Nanobody mutations against a Chryseobacterium lipocalin-like protein

The target was a lipocalin-like domain-containing protein from Chryseobacterium: MMKSFSYLFIFFLTAISSNAFSQQIQKEMIVGKWQPYLSTLEAYDFTGKKEVKTDSKFSANDIMQFNADGSINDGGQRYYSYSIEPDTKTLYLFDELHYEKKFEISQLDKTTMKLIMRVAETHNERTSRGIWTLILKRKK

The starting binder was a nanobody, numbered sequentially along its chain: EVQLVESGGGLVQPGRSLTLSCAASGFTVSTAWLGWYRQAPGKQRELVAAIRGDRIRYADSVKGRFTISRDNAKNSIYLQMNSLRPEDTALYYCAAEAEFTIFSYWGQGTQVTVSS

The two are predicted to dock like this:
Amino acid sequence: MMKSFSYLFIFFLTAISSNAFSQQIQKEMIVGKWQPYLSTLEAYDFTGKKEVKTDSKFSANDIMQFNADGSINDGGQRYYSYSIEPDTKTLYLFDELHYEKKFEISQLDKTTMKLIMRVAETHNERTSRGIWTLILKRKK
Amino acid sequence: EVQLVESGGGLVQPGRSLTLSCAASGFTVSTAWLGWYRQAPGKQRELVAAIRGDRIRYADSVKGRFTISRDNAKNSIYLQMNSLRPEDTALYYCAAEAEFTIFSYWGQGTQVTVSS
């Protein structure tokens, strides 16, 4: 077997498990109160020029409570329910207009939830891209 | 810096109309979620109307009387309130969530008072 074919085969298998986070996501792991800790947007304009915006100042009213029944309590914020797709480690947040935000769950343990959203916007045939990372900490 | 500035509130008689305006700066309204909320004394704040893209929602209590609209050129949203009733009396807030956030920005509010 040529090394290039073995490397490609290994790369395919490691891509399935490359998230360093192979444990199946269950709703019980998300239930509870979560406070945003860090929000980072890495934005790239159509020329590839990078801009980074970080926010770490959050108020007590920013707490999101994920309930076992799939609902969210967040002090009158925009989202009312969530769902999880375990196979793709995906969290969906739903608003009253039936729009959703779709996040990859890249880390989830007893204290920390790390969410990633990859976005692209095209205007006048020029595409800008972004990687939004949201880190939440569990509250008691 | 994101800012939302409401205007157009006032004192009106029942059955009359008002138009509320919300001018946005620091983000583009065309792709954002925006909404109108109201809070009457002693009551919880409630969603009145919301808009994002081509989707609009109204609270049941205002359907058929209130209309939300968006003007992308003026970077603003509006609430046309027709057939006003005393129970519409409240402080009305504009709220927005720009893309890449999950937390809303709020305006200062504009008072609407409906009384004979």
């Amino acid at each position: 077997m040529m090394k290039s074919f073995s490397y490609l085969f290994i790369f395919f298998l490691t891509a399935i498990s490359s998230n360093a986070f192979s444990q199946q996501i269950q709703k019980e792991m998300i239930v509870g109160k979560w406070q945003p800790y860090l929000s980072t947007l890495e934005a790239y304009d159509f020329t590839g020029k990078k801009e980074v915006k970080t926010d770490s100042k959050f108020s007590a009213n920013d707490i999101m409570q994920f309930n076992a029944d799939g609902s969210i309590n967040d002090g009158g914020q925009r989202y009312y329910s969530y769902s999880i797709e375990p196979d793709t480690k995906t969290l969906y947040l739903f608003d009253e207009l039936h729009y959703e935000k779709k996040f990859e769950i890249s880390q989830l343990d007893k204290t920390t939830m790390k969410l990633i959203m990859r976005v692209a916007e095209t205007h006048n045939e020029r595409t800008s891209r972004g990687i939004w990372t949201l880190i939440l900490k569990r509250k008691k | 810096e994101v800012q939302l500035v409401e205007s157009g509130g006032g004192l009106v008689q029942p059955g009359r109309s008002l138009t509320l305006s919300c001018a946005a700066s620091g983000f583009t309204v065309s792709t954002a979620w925006l909404g109108w909320y109201r809070q009457a004394p002693g009551k919880q704040r409630e969603l009145v109307a919301a808009i994002r893209g081509d989707r609009i929602r109204y609270a049941d209590s205002v359907k058929g009387r209130f209309t939300i609209s968006r003007d992308n050129a003026k970077n603003s949203i509006y609430l046309q309130m027709n057939s006003l009733r005393p129970e519409d009396t409240a402080l009305y807030y504009c709220a927005a969530e720009a893309e890449f956030t999950i937390f809303s920005y709020w305006g200062q509010g504009t008072q609407v008072t409906v009384s004979s």

All structures and outcomes here were computed, with each verdict resting on a score for the predicted interface and none on an experiment.

At the start, the binder's CDR3 laid F100, I102 and F103 against a largely hydrophobic surface, while its E97 formed salt bridges with target R78 and K101. In CDR1, W33 rested on target R78. In CDR2, R52, R55 and R57 lined the target stretch from E96 to Y99. Each candidate was made from, and compared with, the best design so far, called the parent.

1. R to M at position 57 in CDR2, with E to W at position 97 in CDR3, ranked worse. In the parent, R57 paired with target E96, and E97 with target R78 and K101. The candidate could not be placed reliably, plausibly because both charges were gone.

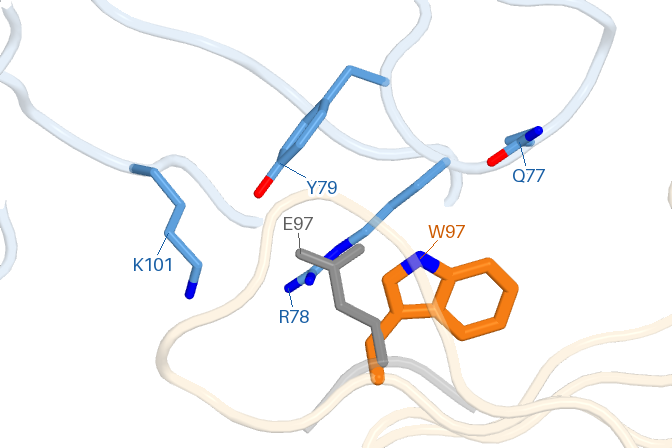
E to W at position 97 near target Q77, R78, Y79 and K101, with the old side chain gray, the new one orange and target residues blue. In every panel, a dashed line is a polar contact in that particular model; the text follows the consensus of the predictions, so the two can differ.

2. D to H at position 54 in CDR2 and E to D at position 97 were predicted to weaken binding. D54 had only grazed target Y99. Aspartate keeps the charge at 97 but may have been too short to reach target R78, Y79 and K101. No dependable pose was available to check this.

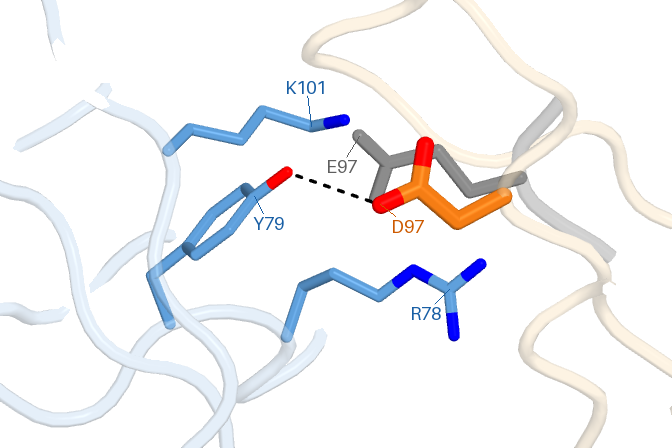
E to D at position 97, with target R78, Y79 and K101.

3. E to F at position 97 and S to F at position 104, both in CDR3, were inferior by the score. Bulky rings replaced an acid paired with target R78 and K101 and a serine that skimmed that same arginine. The pose was uncertain, and either lost charge or crowding could have been responsible.

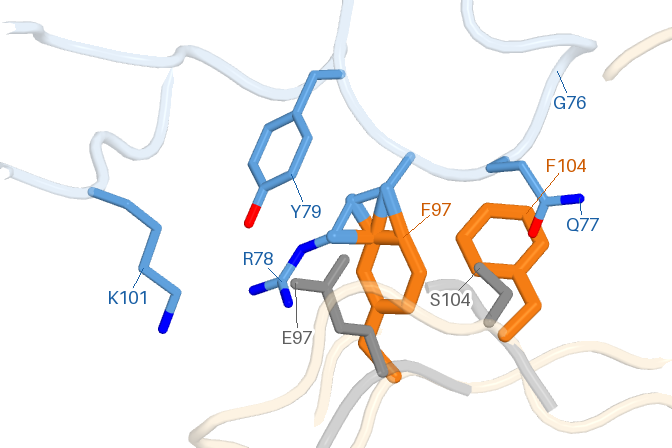
E to F at position 97 and S to F at position 104, with target G76, Q77, R78, Y79 and K101.

4. A to L at position 50 and I to V at position 56, both in CDR2, were predicted to impair binding. Each original residue had only brushed target L97. These faint contacts did not explain the result, and no trustworthy pose emerged.

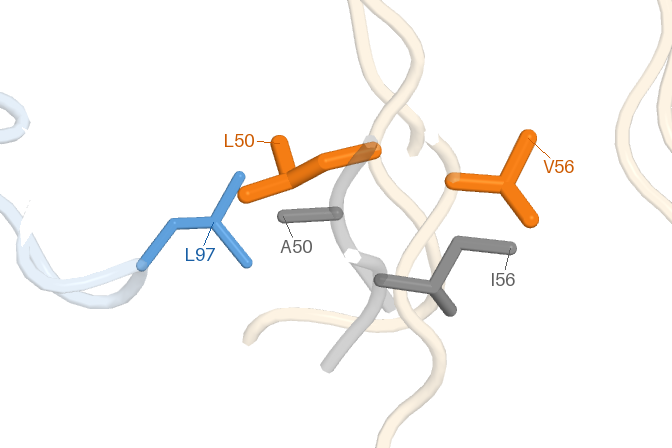
A to L at position 50 and I to V at position 56, with target L97.

5. W to Y at position 33 in CDR1, with R to I at position 57, ranked about level with the parent, which was retained. Y33 still lay against target R78, and added packing on target L97 and a hydrogen bond to target E96. I57 gave up the salt bridge but touched target E96 and L97. Gains and losses may have balanced.

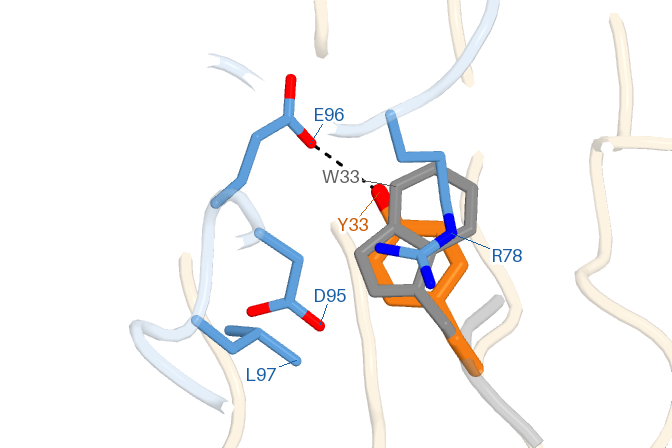
W to Y at position 33, with target R78, D95, E96 and L97.

6. I to L at position 56 ranked worse. The isoleucine had made only marginal contact with target L97, yet its isomer left the model unsure where the binder sat. The contacts offered no explanation.

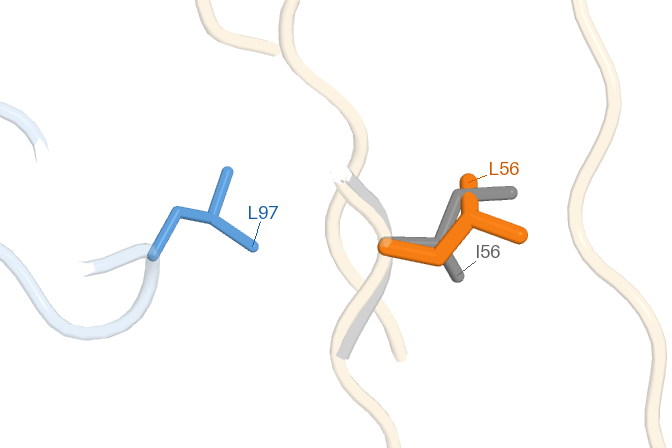
I to L at position 56, overlaid on the parent's pose beside target L97.

7. F to R at position 103 in CDR3 was predicted to strengthen binding, and this candidate became the parent. The phenylalanine had rested on target P36, F58 and D62. Arginine stayed against target F58, formed a salt bridge with target D55 and hydrogen-bonded to the backbone of target K57. A long, basic side chain appeared to suit this partly acidic region.

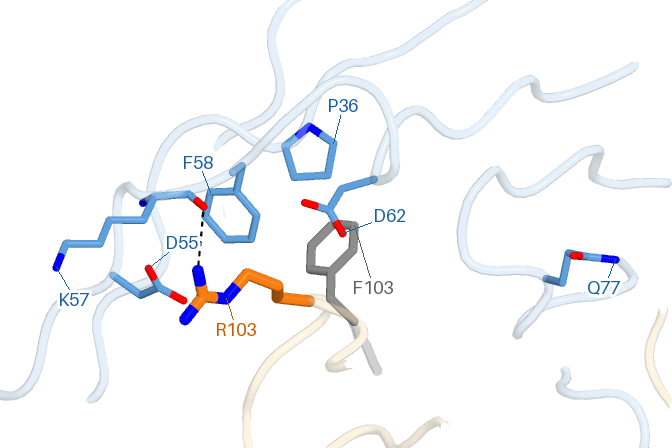
F to R at position 103, with target P36, D55, K57, F58, D62 and Q77.

8. F to L at position 100 and T to N at position 101, both in CDR3, were far inferior by the score. L100 still met target L41 and V119, and N101, like the threonine, made little contact. Elsewhere, binder R55 lost its hold on target L97 and H98. Leucine may have filled the hydrophobic patch less fully, but neither mutation was tested alone.

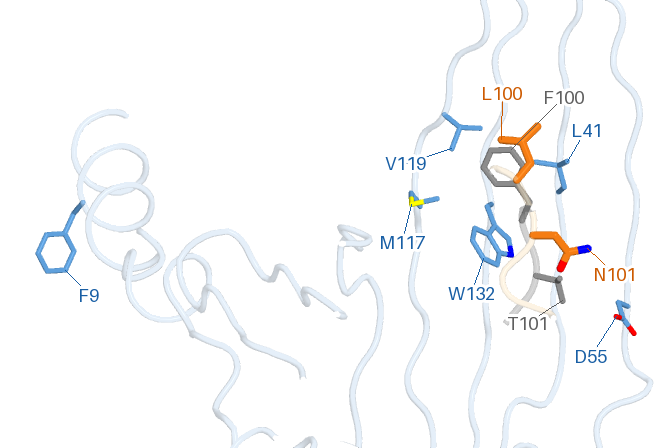
F to L at position 100 and T to N at position 101, with target F9, L41, D55, M117, V119 and W132.

9. R to W at position 52 in CDR2 and S to P at position 104 ranked far better, and both were carried forward. R52 had paired with target D95 but sat near the like charges of target R78 and K101, whereas W52 lay against target H98 and Y99. P104 traded a backbone hydrogen bond to target D62 for packing on target R78, and the pose shifted. Reduced repulsion, a stiffer CDR3 or both may have helped.

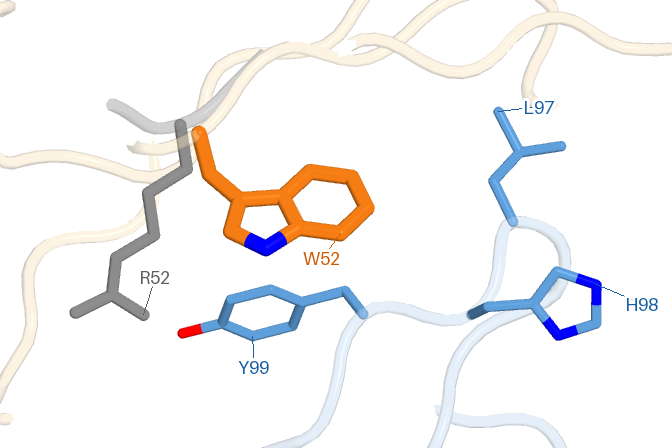
R to W at position 52, with the earlier binder overlaid on the candidate's pose beside target L97, H98 and Y99.

10. A to R at position 59 in CDR2, with E to N at position 97, was predicted to weaken binding. Where alanine had skimmed target L97, R59 gained a salt bridge to target E96. N97 hydrogen-bonded to target R78 but lacked glutamate's salt bridges, a loss that probably outweighed the gain.

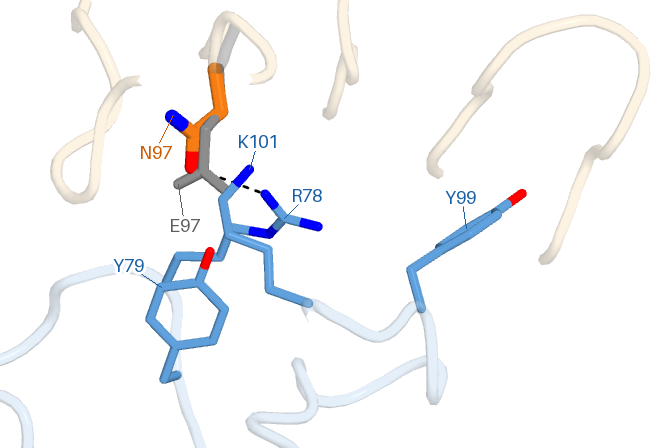
E to N at position 97, with target R78, Y79, Y99 and K101.

11. A to D at position 50 and T to K at position 101 ranked far worse. D50 brought a negative charge close to target D95. Binder K101 gained a salt bridge to target D55, but binder positions 98, 99 and 101 lost their backbone hydrogen bonds to target K101. Repulsion and disrupted backbone pairing were both plausible causes.

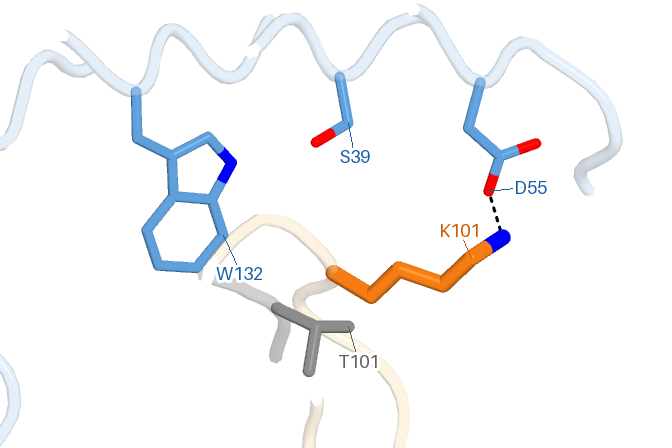
T to K at position 101, with target S39, D55 and W132.

12. W to L at position 52 and R to D at position 55, both in CDR2, were predicted to improve binding, giving a new parent. L52 let go of target H98 but stayed against target Y99. Binder R55 had by then lacked a stable contact, whereas the aspartate packed against target Y99 and made a backbone hydrogen bond to it. Binder W33 also gained a hydrogen bond to target D95, suggesting that the pair seated this side of the interface better.

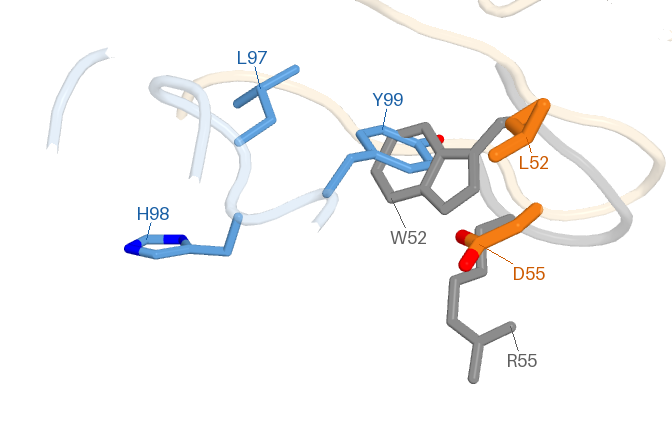
W to L at position 52 and R to D at position 55, with target L97, H98 and Y99.

13. W to V at position 33 was predicted to impair binding severely. Tryptophan had spanned target R78 and Y99 while hydrogen-bonding to target D95, and valine made no lasting contact. Since tyrosine was tolerated in candidate 5, the position seemed to need a large aromatic side chain able to donate a hydrogen bond.

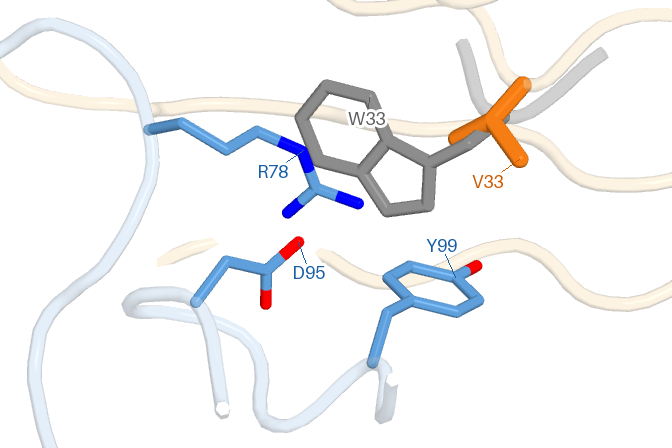
W to V at position 33, with target R78, D95 and Y99.

14. R to Y at position 103 was inferior by the score. In this parent, the arginine formed salt bridges with target D62 and D74. Tyrosine touched both, along with target Q77, R78 and Y79, but could not match their charge. As in candidate 7, positive charge appeared to be worth more here than a ring.

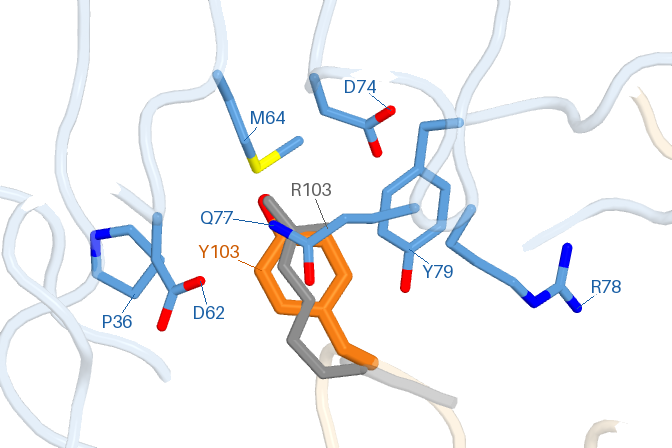
R to Y at position 103, with target P36, D62, M64, D74, Q77, R78 and Y79.

15. R to I at position 57 ranked far worse. The arginine had hydrogen-bonded to the backbone of target L97 and H98, which an isoleucine side chain cannot do, and the candidate had no reliable pose. The same mutation had been tolerated in candidate 5, perhaps because binder Y33 compensated or because R57 played a different role in that earlier pose.

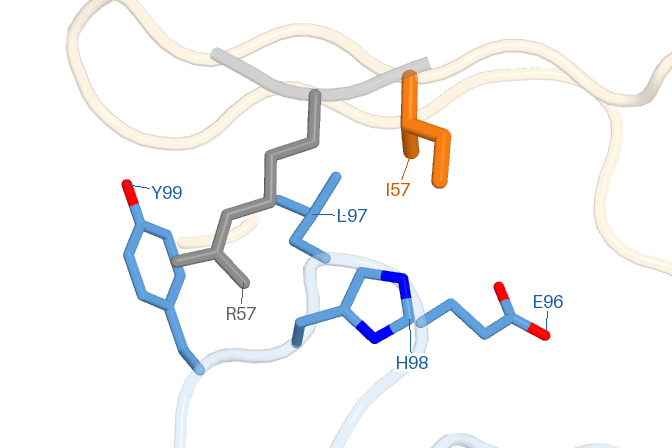
R to I at position 57, with target E96, L97, H98 and Y99.

The best design was candidate 12, which carried L52, D55, R103 and P104 and ranked far better than the start: EVQLVESGGGLVQPGRSLTLSCAASGFTVSTAWLGWYRQAPGKQRELVAAILGDDIRYADSVKGRFTISRDNAKNSIYLQMNSLRPEDTALYYCAAEAEFTIRPYWGQGTQVTVSS

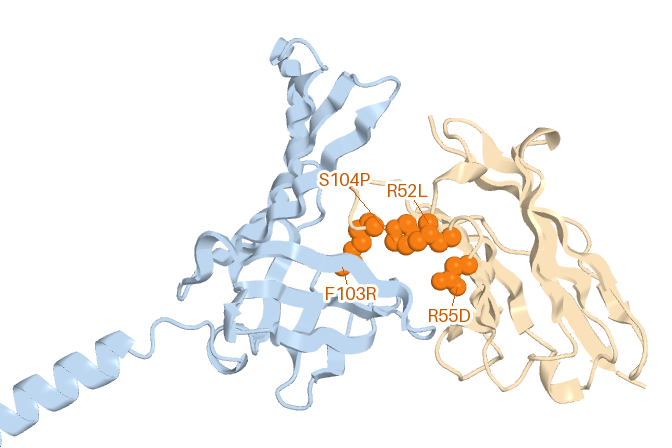
The final complex, with the target pale blue, the binder pale orange and side chains that differ from the start as orange spheres.

In the binder's CDR3, the predictions favored hydrophobic packing flanked by complementary charges. F100 covered target L41, M117, V119 and W132, while I102 met target F58, Y79, F103, W132 and L134. Arginine at 103 suited target D62 and D74, and glutamate at 97 suited target R78 and K101. Every candidate that replaced this glutamate ranked worse, although each carried a second mutation.

Along target D95 to Y99, the predictions favored a hydrogen-bonding aromatic at binder position 33 and, in the final pose, arginine at 57. An uncharged, hydrophobic residue at 52, aspartate at 55 and, in CDR3, proline at 104 were favored too, though only within paired mutations. The clearest things to avoid were a small side chain at 33, an aromatic at 103 and isoleucine alone at 57. Less directly, the predictions argued against placing like charges together, shrinking binder F100 or disturbing the backbone pairing between CDR3 and target K101.